The target is methylated-DNA--[protein]-cysteine S-methyltransferase from Methanomicrobia.

Target sequence: MDESETFQEAVLKLVMRIPKGRVTTYGSIATEIKGSVHAARAVGQALARNPRPGVIPCHRVVRSDGDVGGYSRGIAKKIELLRAEGIEIEGRRVKNINEVLFQFSSFSSVETG

Starting minibinder sequence: SLREMLRKLLSADDKQDILNILYFALAMLEELEENADAEKAEEIEFIADILDEIIEIVANDGDNEEFKRLVNEAMRKLEELEQ

All structures and binding outcomes described here are computed predictions, and none has been measured.

## Trial 1: position 23

The mutation puts leucine in place of Tyr23, which reaches from binder helix 2 to the target's Phe7, Gln8, Gln45, Ala46 and Arg49. The variant ranks worse, so the starting sequence remains the working design. Its placement on the target is too uncertain to read contacts from. Leucine probably cannot cover the surface that the broad tyrosine ring spans.

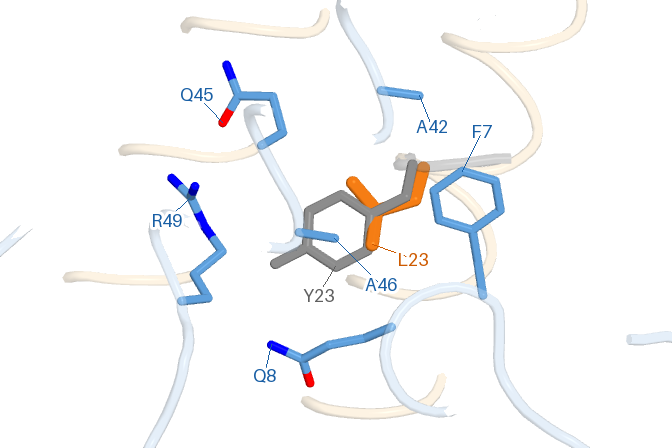
Leucine (orange) in place of binder Tyr23 (gray), with target Phe7, Gln8, Gln45, Ala46 and Arg49 in blue. Throughout, dashed lines are the polar contacts of just the one model drawn; the description keeps to bonds found in a majority of the models.

## Trial 2: position 23

Glutamine goes in place of Tyr23, the same binder ring that lies against target Phe7 and its neighbors. This comes out far behind in the prediction, with no dependable bound arrangement. A flexible, polar amide is likely a poor substitute for a flat aromatic face.

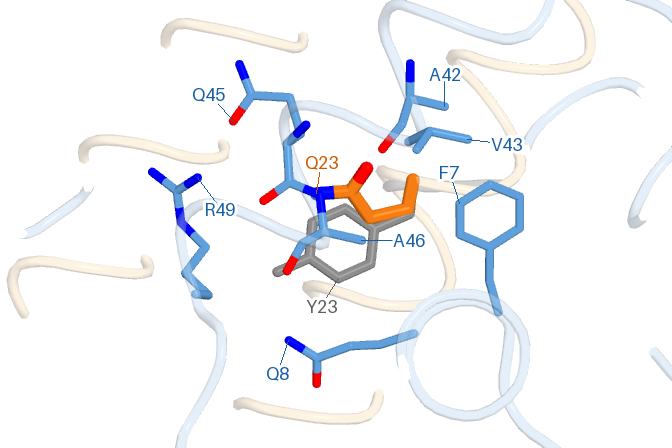
Glutamine in place of Tyr23, overlaid on the earlier pose, near target Phe7, Gln8, Gln45 and Ala46.

## Trial 3: position 48

Binder helix 3 takes tryptophan in place of Ala48, whose backbone forms a hydrogen bond with target Arg41. The variant scores far below the working design. No trustworthy complex emerges, but the bulky indole may crowd the space that the arginine needs.

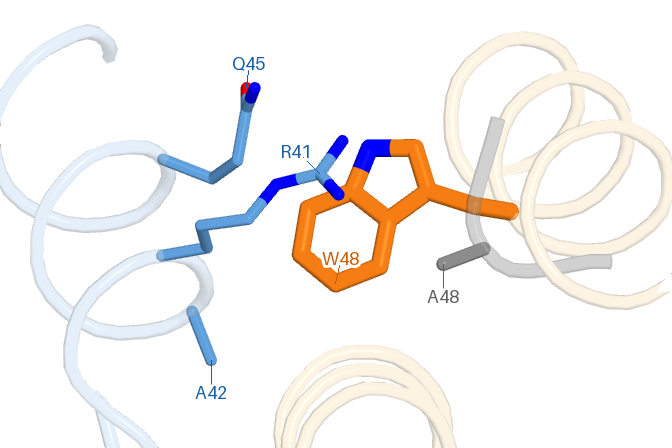
Tryptophan in place of Ala48, beside target Arg41, Ala42 and Gln45.

## Trial 4: position 31

This trial has histidine in place of Glu31, a binder helix 2 residue hydrogen-bonded to target Ser36. The mutation is predicted to impair binding. The binder's position is left unresolved, so the loss of glutamate's reach and negative charge is only a possible cause.

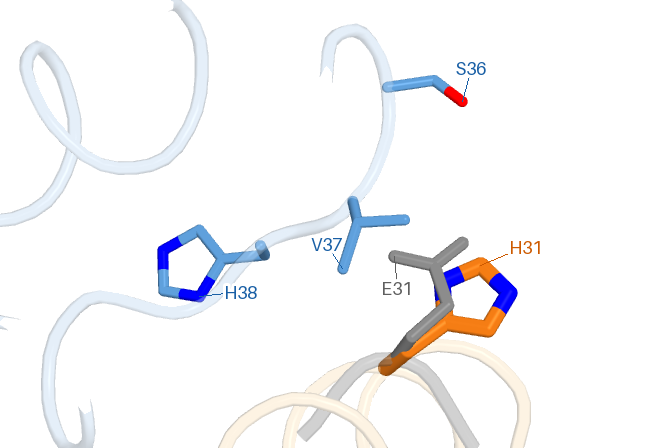
Histidine in place of Glu31, with target Ser36, Val37 and His38.

## Trial 5: position 34

Aspartate stands in place of Glu34 on binder helix 2, where the glutamate touches and hydrogen-bonds to His38 in a target loop. The variant comes out behind in the prediction, and its contacts cannot be assigned reliably. Aspartate holds the same charge closer to the backbone and favors helices less, either of which might matter.

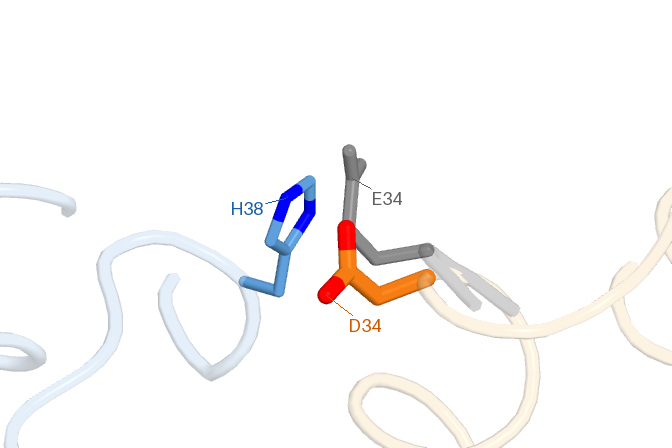
Aspartate in place of Glu34, next to target His38.

## Trial 6: position 24

Binder helix 2 receives tryptophan in place of Phe24, which only grazes target Phe7 and Lys34. The variant ranks better and becomes the working design. Trp24 rests against both target residues, suggesting that the larger ring fills a gap that phenylalanine leaves open. The gain comes even though binder Asn20 loses its hydrogen bond to the backbone of target Gln8, and binder Tyr23 loses contact with target Arg49.

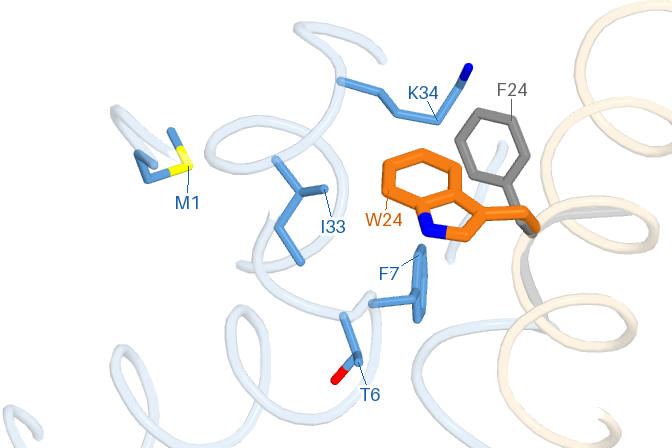
Tryptophan in place of Phe24, among target Thr6, Phe7, Ile33 and Lys34.

## Trial 7: positions 23 and 24

Two binder mutations come together: leucine in place of Tyr23 and lysine in place of Trp24. The tyrosine touches target Phe7, Gln8, Gln45 and Ala46, and the tryptophan touches target Phe7 and Lys34. The pair ranks far worse, without a credible docked structure. Removing both rings probably strips much of the packing around target Phe7. Leucine is already unfavorable alone in the starting sequence, but lysine's share is not isolated.

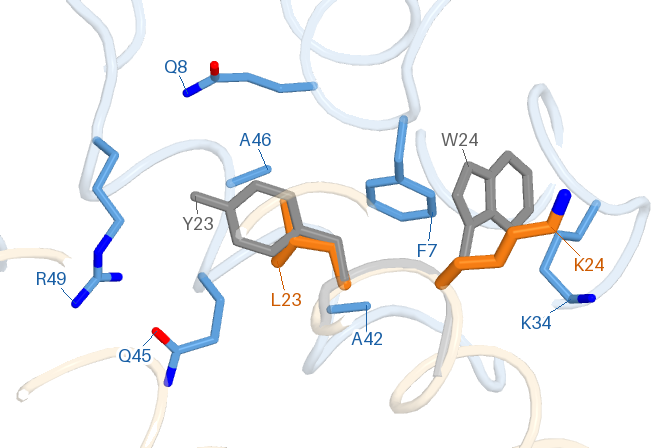
Leucine in place of Tyr23 and lysine in place of Trp24, overlaid on the earlier pose, near target Phe7, Lys34 and Gln45.

## Trial 8: position 26

The mutation is phenylalanine in place of Leu26, which sits on binder helix 2 against target Arg41, Ala42 and Gln45. It is predicted to impair binding severely. The model gives no firm placement, though a rigid ring may simply be too large so close to the target helix.

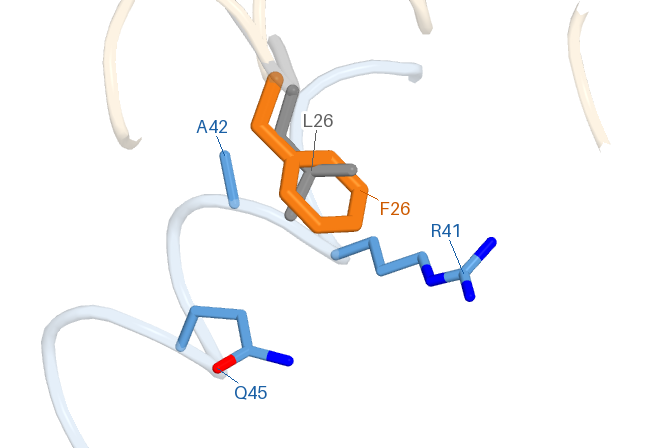
Phenylalanine in place of Leu26, facing target Arg41, Ala42 and Gln45.

## Trial 9: positions 23 and 49

The binder takes histidine in place of Tyr23 and glutamine in place of Asp49. The tyrosine meets target Phe7, Gln8, Gln45 and Ala46, while the aspartate, on helix 3, forms a salt bridge with target Arg41. Together they score far below the working design. His23 keeps the tyrosine's partners except Gln8, and Gln49 hardly reaches the arginine. The smaller ring, the lost charge pair or both could be responsible.

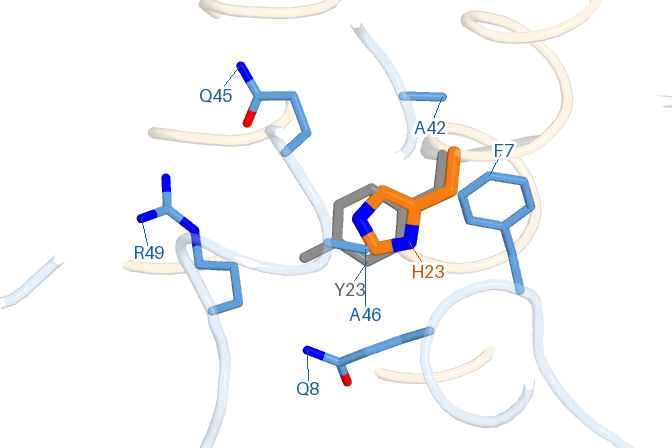
Histidine in place of Tyr23, with target Phe7, Gln8, Gln45 and Ala46.

## Trial 10: position 52

Glutamine goes in place of Asp52, which links binder helix 3 to target Arg41 by a salt bridge and to target Gln45 by a hydrogen bond. The variant ranks worse. Gln52 still touches both partners, but hydrogen-bonds only to the arginine. A neutral amide apparently does not make up for the charge pair.

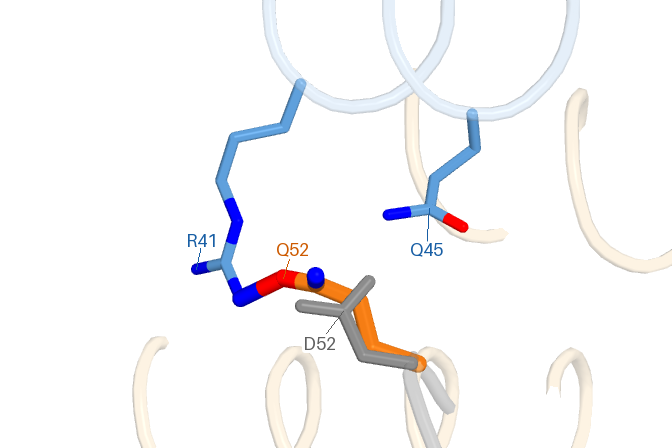
Glutamine in place of Asp52, beside target Arg41 and Gln45.

## Trial 11: positions 28 and 64

This trial combines aspartate in place of Met28 on binder helix 2 with valine in place of Asn64 on helix 4. Neither original residue has a consistent target contact. The variant comes out ahead in the prediction, and both mutations join the working design. Asp28 forms a salt bridge with target Lys34, binder Trp24 now also reaches target Ile33, and Val64 stays out of the interface. The new charge pair is a plausible reason, although neither mutation is tested alone.

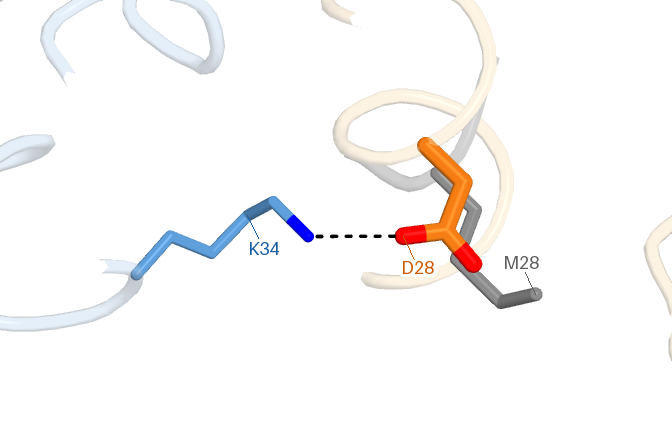
Aspartate in place of Met28, near target Lys34.

## Trial 12: position 59

Binder helix 3 carries glutamine in place of Ala59, whose methyl group lies against target Arg49. The result ranks far worse than the working design. Gln59 still touches that arginine, so the contacts do not explain the drop. The site may have room for only a small side chain.

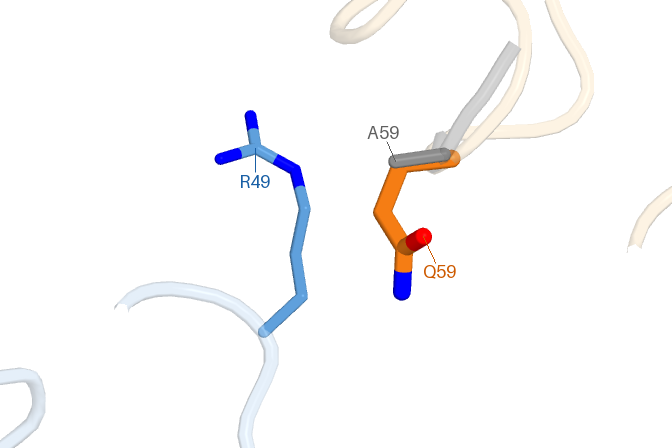
Glutamine in place of Ala59, next to target Arg49.

## Trial 13: position 55

Asparagine is put in place of Ile55, a binder helix 3 residue nestled against target Gln45 and Arg49. In the prediction it falls far behind. Asn55 hydrogen-bonds to the arginine but loses the packing against both residues. Nonpolar contact along these long side chains seems to be worth more here than the added polar bond.

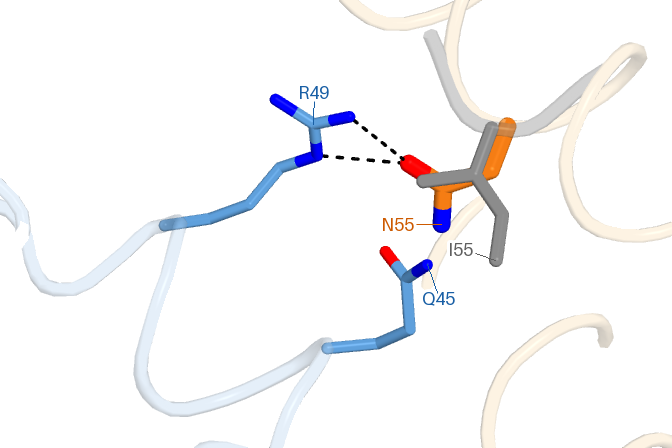
Asparagine in place of Ile55, with target Gln45 and Arg49.

## Trial 14: position 34

The binder gets alanine in place of Glu34, which in the current working design touches target His38 without a hydrogen bond. The mutation is predicted to improve binding and is carried forward. Ala34 keeps that contact, so nothing new at the interface accounts for the gain. Alanine favors helices strongly and aspartate weakly, which could explain both this result and trial 5, though their backgrounds differ.

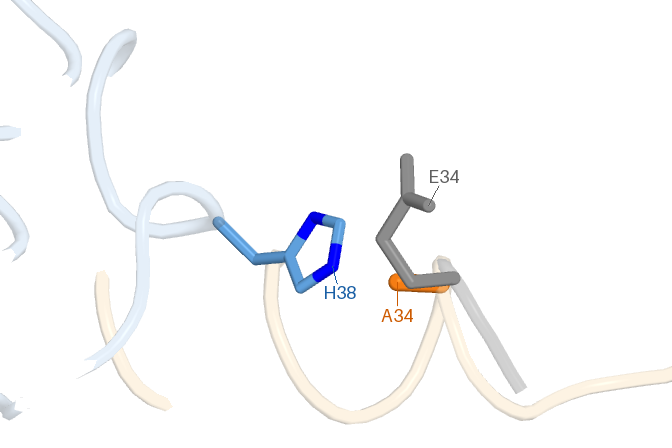
Alanine in place of Glu34, beside target His38.

## Trial 15: position 71

Lysine goes in place of Val71, a binder helix 4 residue with no regular partner on the target. The variant scores below the working design. Lys71 has no such partner either, leaving the contacts uninformative. A long, charged side chain may disturb the packing of the binder's own helices.

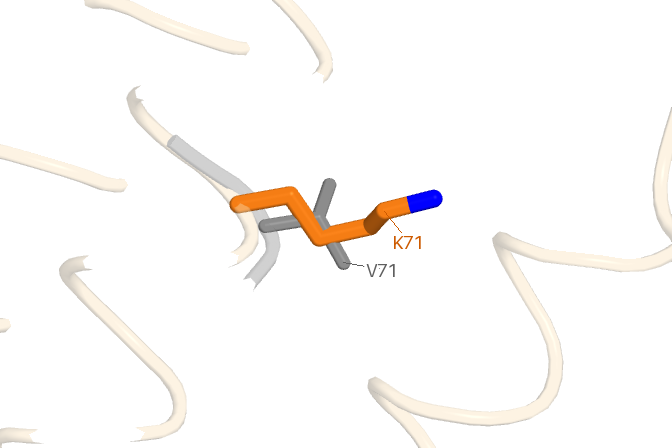
Lysine in place of Val71, with no target residue near enough to show.

## Trial 16: position 11

Binder helix 1 takes threonine in place of Ser11, which makes no lasting contact with the target. The variant ranks about level, and the working design keeps serine. Thr11 also stays off the interface, where exchanging small hydroxyl side chains probably matters little.

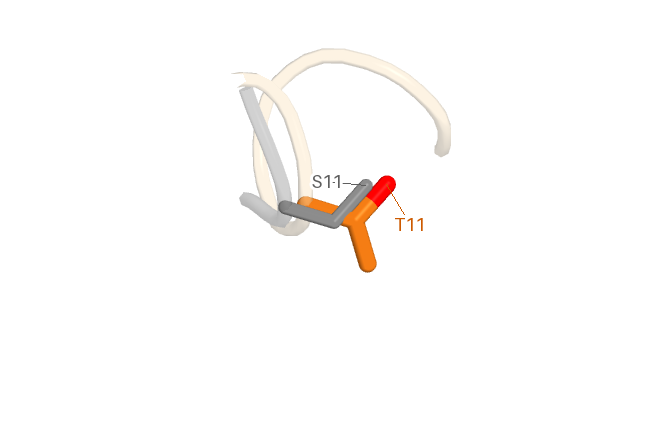
Threonine in place of Ser11, with no target residue within drawing range.

## Trial 17: position 26

Phenylalanine in place of Leu26 is now tried in a binder carrying Asp28, Ala34 and Val64, where the leucine touches target Arg41 and Ala42. It ranks far worse, as in trial 8. Phe26 meets both residues and target Gln45 too, but binder Ile55 loses its contact with target Arg49. The ring may wedge the surfaces apart, gaining a local contact at the expense of the neighboring helix.

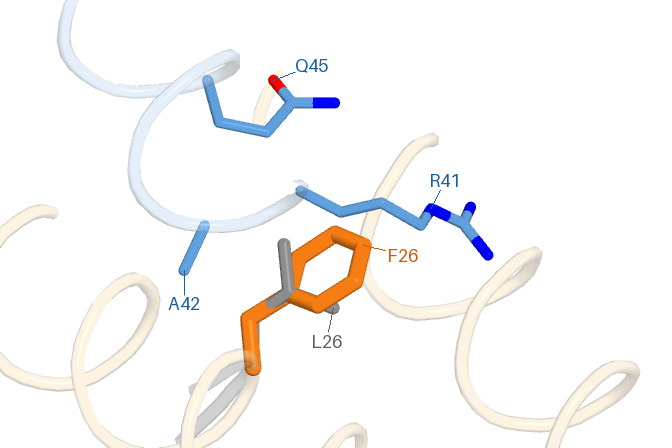
Phenylalanine in place of Leu26, alongside target Arg41, Ala42 and Gln45.

## The resulting design

The best design overall is the working design from trial 14, which ranks far better than the start. It has tryptophan in place of Phe24, aspartate in place of Met28, alanine in place of Glu34 and valine in place of Asn64, and its interface is predicted with confidence.

Final sequence: SLREMLRKLLSADDKQDILNILYWALADLEELEANADAEKAEEIEFIADILDEIIEIVANDGDVEEFKRLVNEAMRKLEELEQ

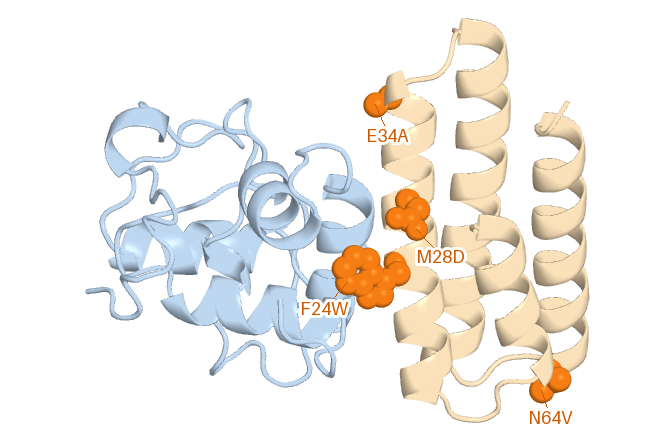
The whole final complex, with the target in pale blue, the binder in pale orange and the side chains that differ from the start as orange spheres.

## What this target wants from a binder

On binder helix 2, the predictions favor large aromatic residues around target Phe7: tyrosine at 23, and tryptophan at 24, which extends to target Ile33 and Lys34. They prefer leucine at 26, and alanine over either acid at 34. On helix 3, they favor nonpolar Ile55 and small Ala59 against target Arg49.

Acidic binder residues meet the target's positive charges in the modelled complex. Glu45, Asp49 and Asp52 pair with target Arg41, Glu56 with target Arg49, and Asp28 and Glu31 with target Lys34. Of these, only Glu31 and Asp52 are supported by single mutations. Binder Glu30 hydrogen-bonds to the target backbone from Ala40 to Ala42, and binder Asn20 to that of Phe7, but neither is varied.

The predictions argue against smaller side chains at binder position 23, added bulk at 26, 48 or 59, a polar residue at 55, and removing the charge at 31 or 52. They also disfavor lysine at 71, even though that position lies outside the interface.